Side-chain requirements of a nanobody interface with a thioesterase

The starting design was a 120-residue nanobody (VHH) modelled against a thioesterase, of which the target sequence may represent a single domain.

Target sequence: MAADERGLVHGGFVFGLADYAAMLAVNDPNVVLGGAETRFLKPVRVGERLEARARIEETDGRKSRVKVEVLRDSEAVMTGTFSCFTLDRHVFDRP

Starting nanobody: QVQLQESGGGLVQAGGSLRLSCAASGSTSSIQIMGWYRQAPGKEREQVAGITSDGSAVYADSVKGRFTISRDNDTVYLQMNSLKPEDTAVYYCAADLEFRGSGRPEPDYWGQGTQVTVSS

A model of the two together, with the target as the first chain:
Amino acid sequence: MAADERGLVHGGFVFGLADYAAMLAVNDPNVVLGGAETRFLKPVRVGERLEARARIEETDGRKSRVKVEVLRDSEAVMTGTFSCFTLDRHVFDRP
Amino acid sequence: QVQLQESGGGLVQAGGSLRLSCAASGSTSSIQIMGWYRQAPGKEREQVAGITSDGSAVYADSVKGRFTISRDNDTVYLQMNSLKPEDTAVYYCAADLEFRGSGRPEPDYWGQGTQVTVSS
């Protein structure tokens, strides 16, 4: 868990957990993140346990909109909407 | 190498509870995420829950509020409450050596699986 010298967890870790949850919700080997709208609501300390919850709200063709919440003791520390795309092949295998 | 040993599966009536355990052995210091997947007959394997080395968890929406993942060193538990017939599946313990950043997470190691059957 990446943190500063005062024990403040880096926002990138919290985002990474949320992204991990979103990719699992879509459950496709060729999913990529196209964008995300997030709000960081509370600071997180090293050692605090988080719970990420992801739910697909809408799928339109290859695009899925995924709602994510990251919780500490049932309190949201981050929320977001992740725009995910399922490609027909790995992104590095595309022309 | 990492080896994963599941236990705790079985037959239970709807509304009941089971607790699955997974003990990791071998080169376990490199494990970043452990978790539980399940595969019902005729369906793709899906993740149920995952837990990081620092205890942060993710859950599938279908089990939120009913299942709890926890970790004690190299042993991971899945407490399953309010079980439904649709929870019937083979449950697999899995371990990832890295916190992957793209694509569907794909575990590096799998257990052999334990059957959970929920009768109506």

All structures and effects on binding described here were computed, and none has been tested experimentally. Residues are numbered sequentially along each chain, without an antibody numbering scheme.

The nanobody sat across a target helix and the strands beside it. In CDR2, A57 and Y59 formed main-chain hydrogen bonds with the target strand carrying L50 and A52, while S56 lay against L50 and hydrogen-bonded to its backbone. Binder residues I33, V58, F99 and P105 surrounded Y20 of the helix, with P105 and framework Q47 also covering target L24. R104 of CDR3 rested on the target's N27–P29 loop. Each variant was built from and compared with the reference, the most favourable design up to that point, beginning with this one.

1. Once S56F/A57F was introduced, the predicted interaction with the target was severely undermined, and the complex could not be modelled reliably. Both positions had been small residues at the edge of the target strand, hydrogen-bonded to L50 and, for A57, also to A52. Phenylalanine cannot replace the serine's side-chain bond, and the rings may have held the backbones apart, although their separate effects were unresolved.

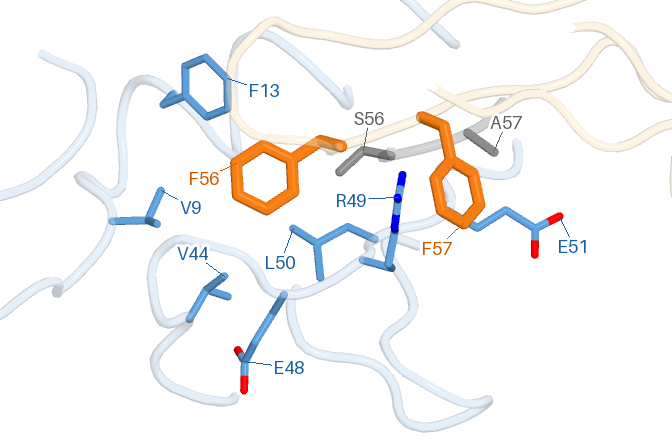
S56F/A57F near target F13, R49, L50 and E51, with old side chains in gray, new ones in orange and target residues in blue. Throughout, dashed lines are the polar contacts of just the one model drawn; only those that persist from model to model count as bonds in the text.

2. In the S56N variant, predicted recognition of the target was better. Asparagine retained the serine's contact with target L50 and the hydrogen bond to its backbone, and additionally reached F13 and L17 on the helix. The somewhat longer polar side chain appeared to bridge strand and helix without sacrificing its bond. This variant became the reference.

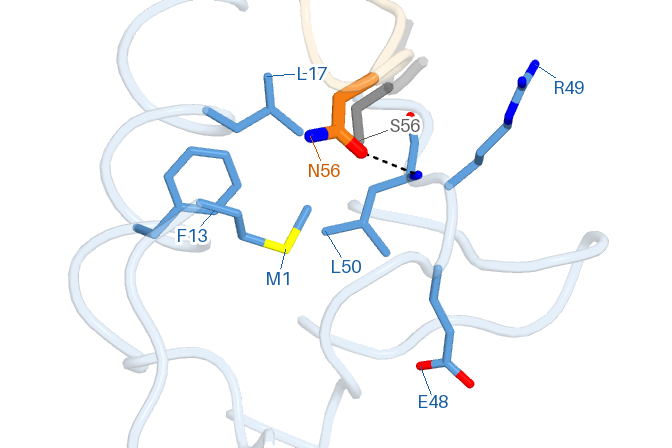
S56N with target F13, L17 and L50.

3. Where V58K/G103K was made, the predicted affinity fell sharply, and no dependable binding mode emerged. V58 had nestled against target Y20, A21 and L24, a largely nonpolar surface poorly suited to a charged amine. G103 of CDR3 had shared a main-chain hydrogen bond with target V31, an approach that may leave little room for lysine. Either substitution could have been responsible.

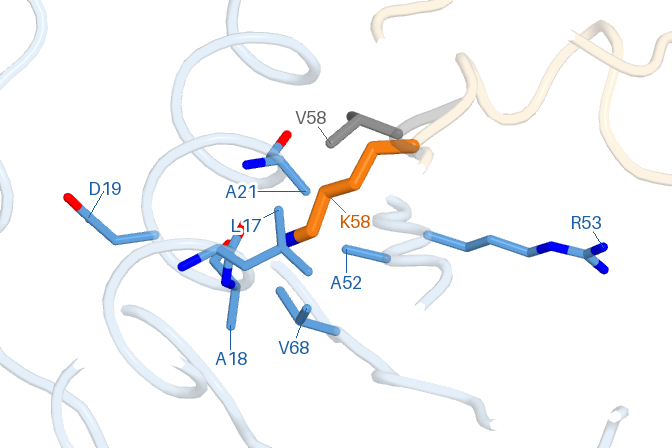
V58K, laid onto the earlier design's pose, near target L17, A21 and A52.

4. With G55S/N56L, the modelled interaction was greatly weakened and the nanobody's placement became uncertain. G55 had only grazed target R49 and L50, but glycine may have eased the CDR2 turn. Leucine, though close to asparagine in size, has no polar group to bond with the backbone of target L50. The two explanations could not be separated.

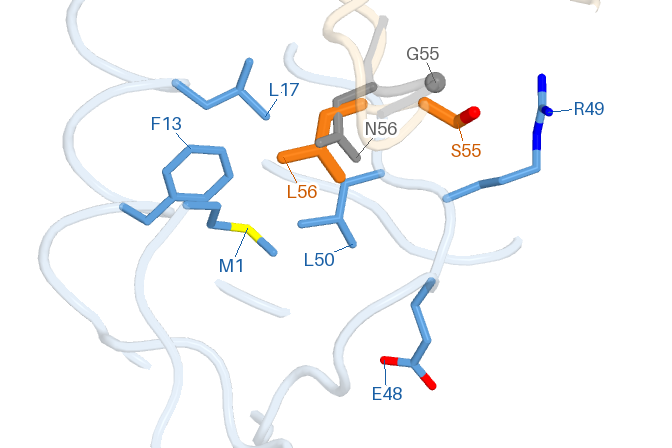
G55S/N56L beside target F13, L17, R49 and L50.

5. In the T52P/S102G variant, predicted recognition was far poorer, with no reliable model of the complex. The original contacts were marginal, T52 brushing target L17 and S102 brushing V31 and H90, so they did not explain the loss. Proline removes a backbone amide hydrogen and glycine adds flexibility, which suggested a change in loop shape.

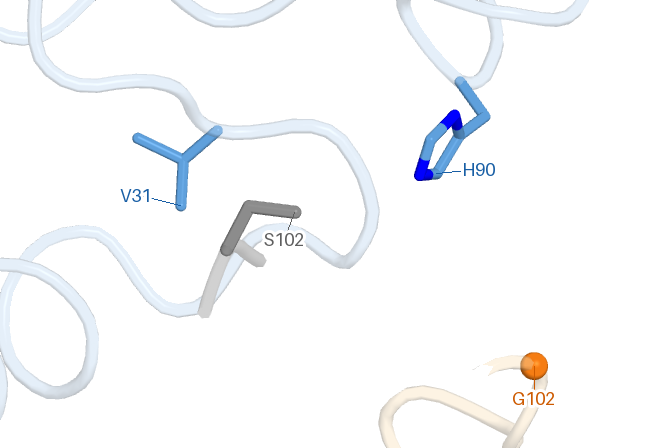
S102G, laid onto the earlier design's pose, with target V31 and H90.

6. Where F99M/G103S was made in CDR3, the predicted affinity climbed. Methionine lay against target Y20 as phenylalanine had, while S103 gave up the glycine's main-chain bond to V31 and only skimmed M23 and V31. Elsewhere, binder Q47 gained a hydrogen bond to Y20 and the backbone of R45 gained one to N27, whereas R104 lost its main-chain bond to D28. The benefit may have come from this wider resettling and could not be assigned to either substitution. Both were carried into the new reference.

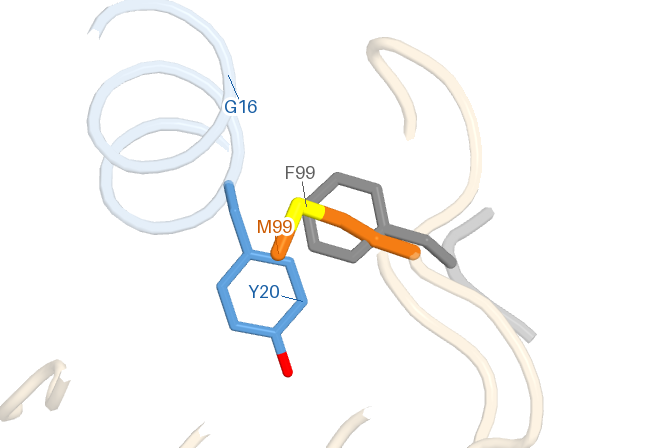
F99M with target G16 and Y20.

7. Once R104W was made, the predicted interaction was badly undermined, leaving the bound arrangement undefined. Arginine had lain along target N27, D28 and P29. Its flexible, positively charged side chain plausibly suited this polar, acidic loop better than a rigid indole.

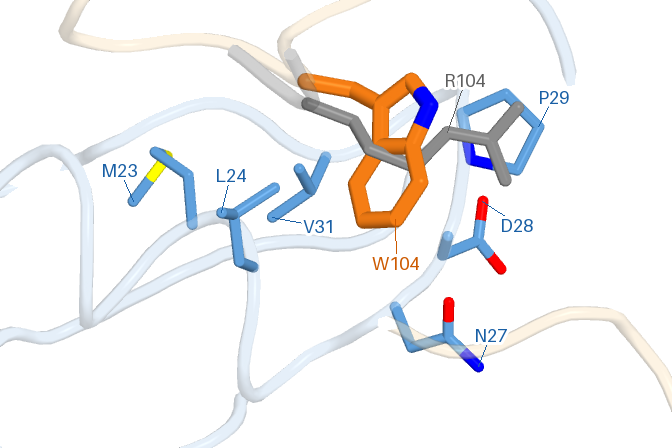
R104W beside target N27, D28 and P29.

8. In the S102I/P105I variant, modelled recognition was much poorer, and no trustworthy complex was obtained. In the current reference, S102 hydrogen-bonded to target D19 and touched L33, while P105 covered Y20 and L24. The pair of isoleucines removed both a hydroxyl and a ring that restrains the backbone, and either loss could have disturbed CDR3.

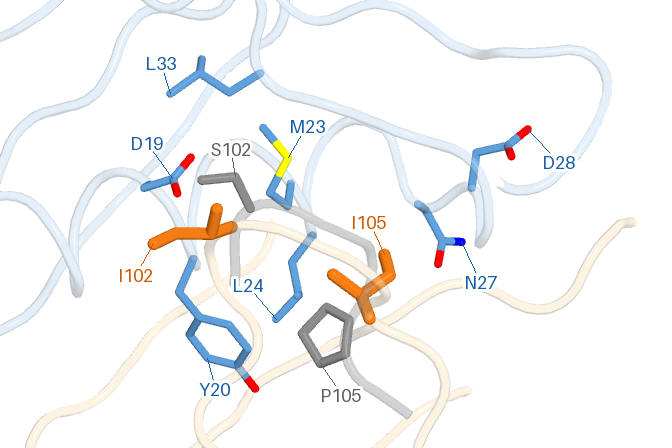
S102I/P105I with target D19, Y20, L24 and L33.

9. With R104F, the predicted affinity dropped steeply, again without a dependable binding mode. A smaller ring was thus no replacement for arginine against target N27–P29. Together with R104W, this suggested that the loop favoured charge, hydrogen-bonding capacity or flexibility over aromatic surface.

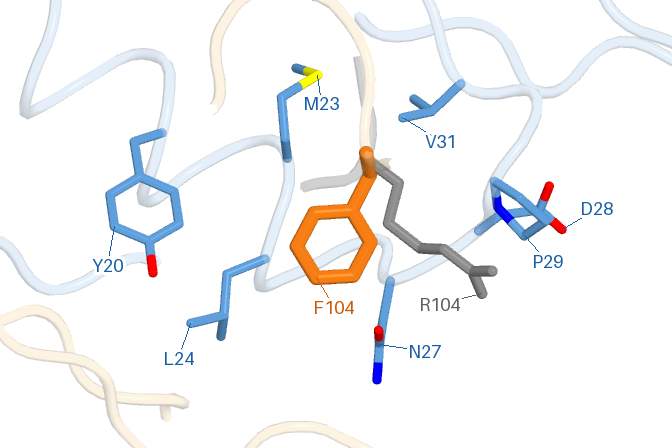
R104F against target N27, D28 and P29.

10. Once S102H/P105W was introduced, the predicted interaction was greatly weakened. Histidine preserved the hydrogen bond to target D19 and the contact with L33, but W105 left Y20 and lay on M23 and L24. Binder R104 lost contact with N27 and D28, and the hydrogen bond to Y20 passed from Q47 to D96. The added bulk, at one or both positions, probably displaced CDR3.

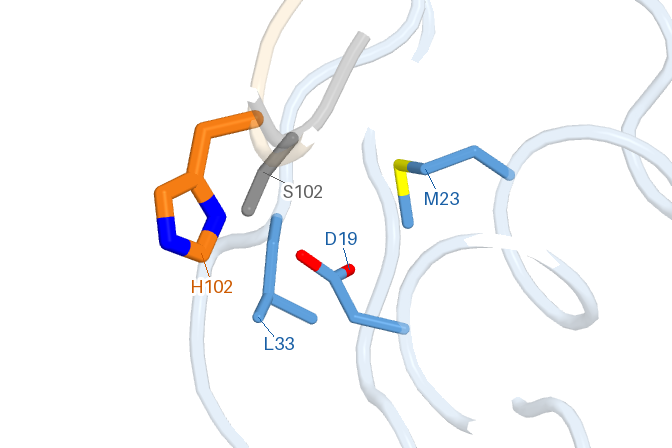
S102H with target D19, M23 and L33.

11. In the S102V variant, predicted recognition was far poorer and the nanobody could not be placed with confidence. Valine lacks the hydroxyl that had bonded to target D19, and its branched side chain may have crowded the space beside L33. This substitution alone sufficed for a large loss.

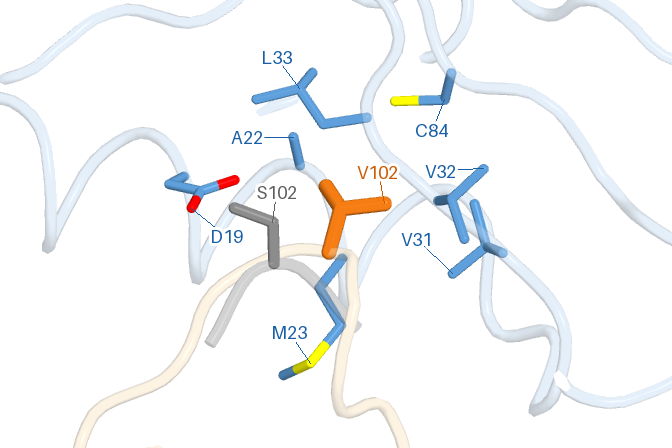
S102V near target D19, M23 and L33.

12. Where S102G was made on its own, the predicted affinity rose. Glycine replaced the serine's bond to target D19 with one from its own backbone and formed a main-chain hydrogen bond with L33. Binder V58 and M99 also gained contact with L17, and R104 bonded to the backbone of N27. Removing the side chain apparently let the loop lie closer, consistent with the result for valine. The loss in variant 5 therefore probably reflected T52P or the earlier CDR3 sequence. This variant became the reference.

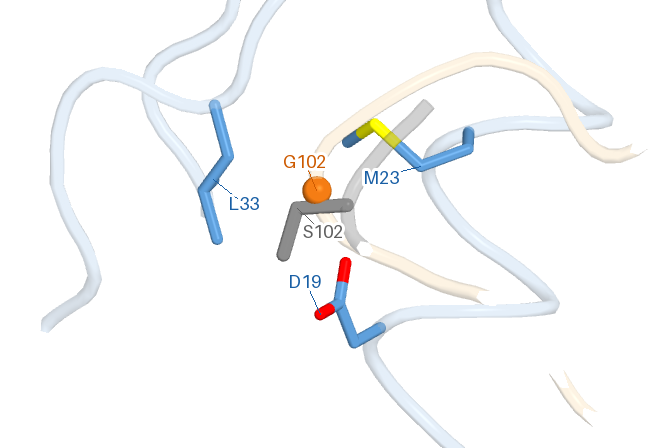
S102G with target D19, M23 and L33.

13. With N56V/S103V, the modelled interaction was weakened. V56 still touched target L17 and L50 but could not hydrogen-bond to the L50 backbone. V103 remained peripheral, adding only a glancing contact with V32 to those with M23 and V31. The missing bond was the more evident explanation, though neither substitution was tested alone.

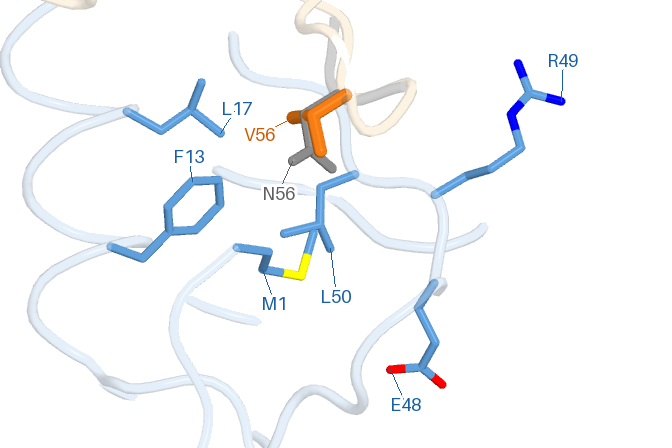
N56V beside target F13, L17 and L50.

14. In the D54A/S103F variant, predicted recognition was much poorer, and the complex was not reliably defined. D54 of CDR2 had rested against target M1, and S103 had only skirted M23 and V31. Alanine may have removed support for the CDR2 turn, or phenylalanine may have been too large, but these limited contacts did not settle the matter.

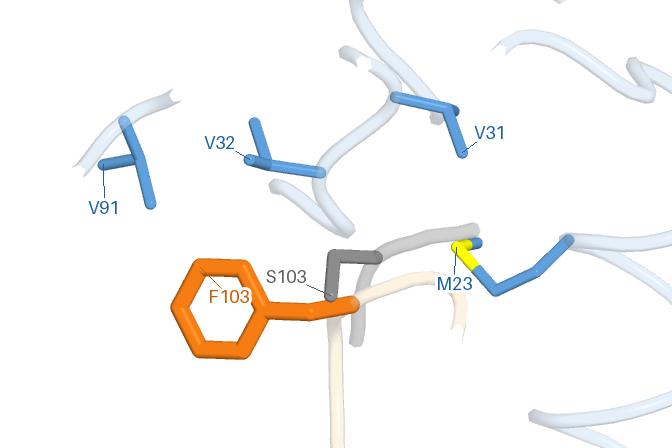
S103F near target M23, V31 and V32.

15. Where P105G was made, the predicted affinity fell markedly. Glycine lost the proline's contacts with target Y20 and L24 and merely grazed P29. The contact of binder V58 with L17 and the bond from R104 to the N27 backbone also disappeared. Proline thus seemed both to cover the helix and to hold the loop in shape.

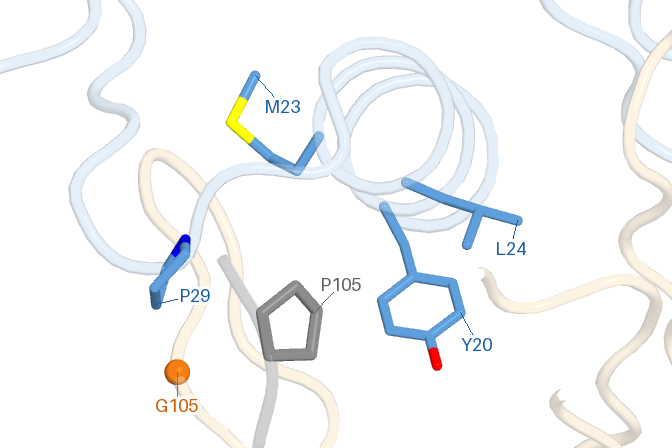
P105G with target Y20, L24 and P29.

16. Once P105I was made alone, the predicted interaction was undermined, though less than with glycine. Isoleucine kept the contact with target Y20 but not with L24, and R104 again lost its bond to the N27 backbone. A nonpolar side chain evidently replaced only part of what the proline ring supplied.

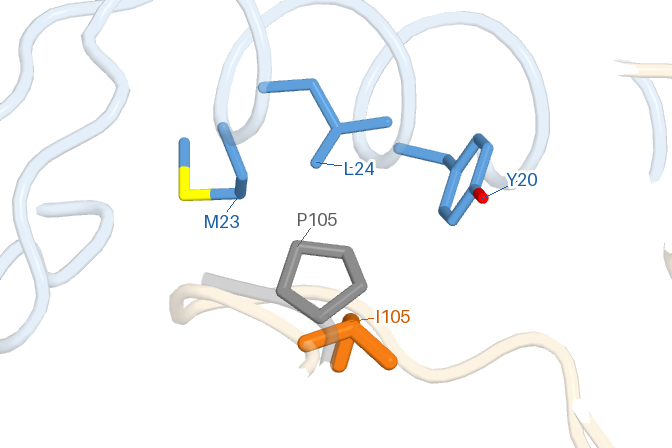
P105I with target Y20, M23 and L24.

17. In the S103T variant, predicted recognition was essentially intact. Threonine formed a hydrogen bond to the backbone of target V31, which serine had only brushed. The bond brought no clear gain, perhaps because water serves equally well at this margin of the interface, and the reference kept S103.

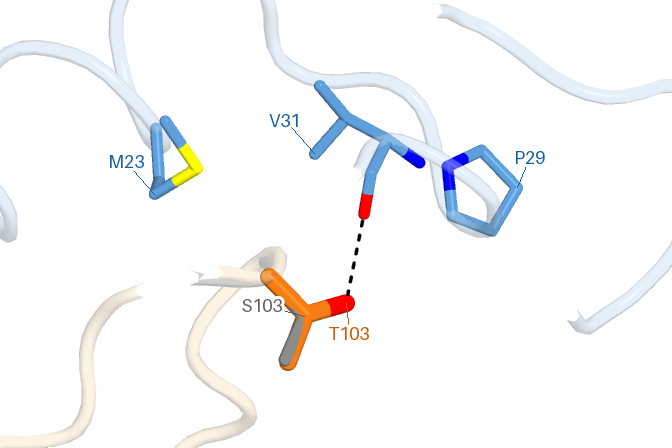
S103T with target M23, P29 and V31.

18. With N56Q, the predicted affinity slipped. Glutamine retained the contacts with target L17 and L50 and the bond to the L50 backbone, while also reaching M1 and F13 and bonding to the E48 backbone. However, binder R104 lost its bond to the N27 backbone. The longer, more flexible side chain may have shifted the nanobody enough to offset its local gains.

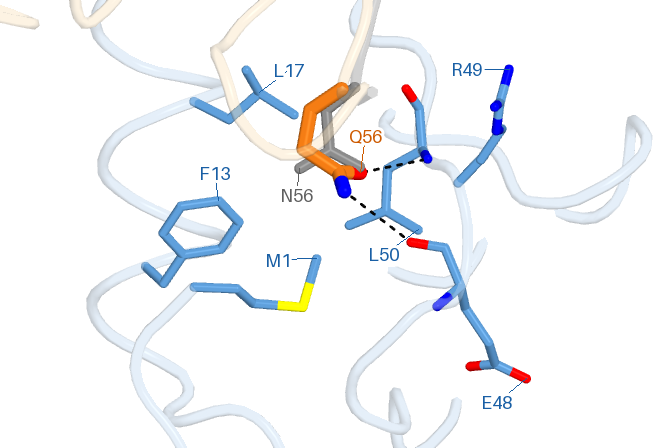
N56Q with target M1, F13, L17, E48 and L50.

The best design overall was variant 12, which carried S56N/F99M/S102G/G103S. Its complex was modelled with confidence, and its predicted binding was far better than that of the starting nanobody.

Final nanobody: QVQLQESGGGLVQAGGSLRLSCAASGSTSSIQIMGWYRQAPGKEREQVAGITSDGNAVYADSVKGRFTISRDNDTVYLQMNSLKPEDTAVYYCAADLEMRGGSRPEPDYWGQGTQVTVSS

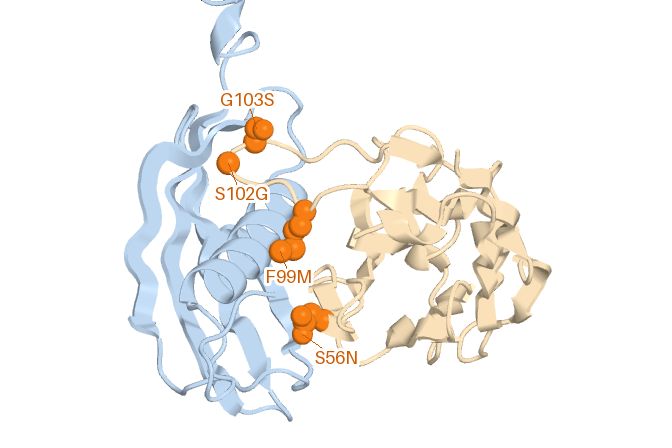
The whole final complex, with the target in pale blue, the binder in pale orange and side chains that differ from the start as orange spheres.

Taken together, the predictions favoured a binder that met the target's exposed strands with backbone hydrogen bonds and covered the helix with compact, largely nonpolar side chains. Along target L50–A52, binder A57 and Y59 supplied the main-chain pairing, and position 56 was best served by asparagine, a short amide able to bond to L50 while touching L17. Around target L17, Y20 and L24, the preferred design placed I33, V58, M99 and P105, with Q47 hydrogen-bonded to Y20. Proline at 105 outperformed both alternatives tested alone. In the rest of CDR3, the models favoured glycine at 102 for backbone bonding to target D19 and L33, serine or threonine at 103, and arginine at 104 against the N27–P29 loop.

The predictions argued against aromatic residues at binder position 104, valine at 102, glycine or isoleucine at 105, and lengthening N56 to glutamine. Nonpolar residues at 56, phenylalanine at 57 or 103, lysine at 58 or 103, and substitutions at 52, 54 and 55 also fared poorly, but only in pairs, so their individual costs remained uncertain. Additional local contacts did not ensure better predicted binding, which appeared to depend on CDR2 and CDR3 remaining seated together.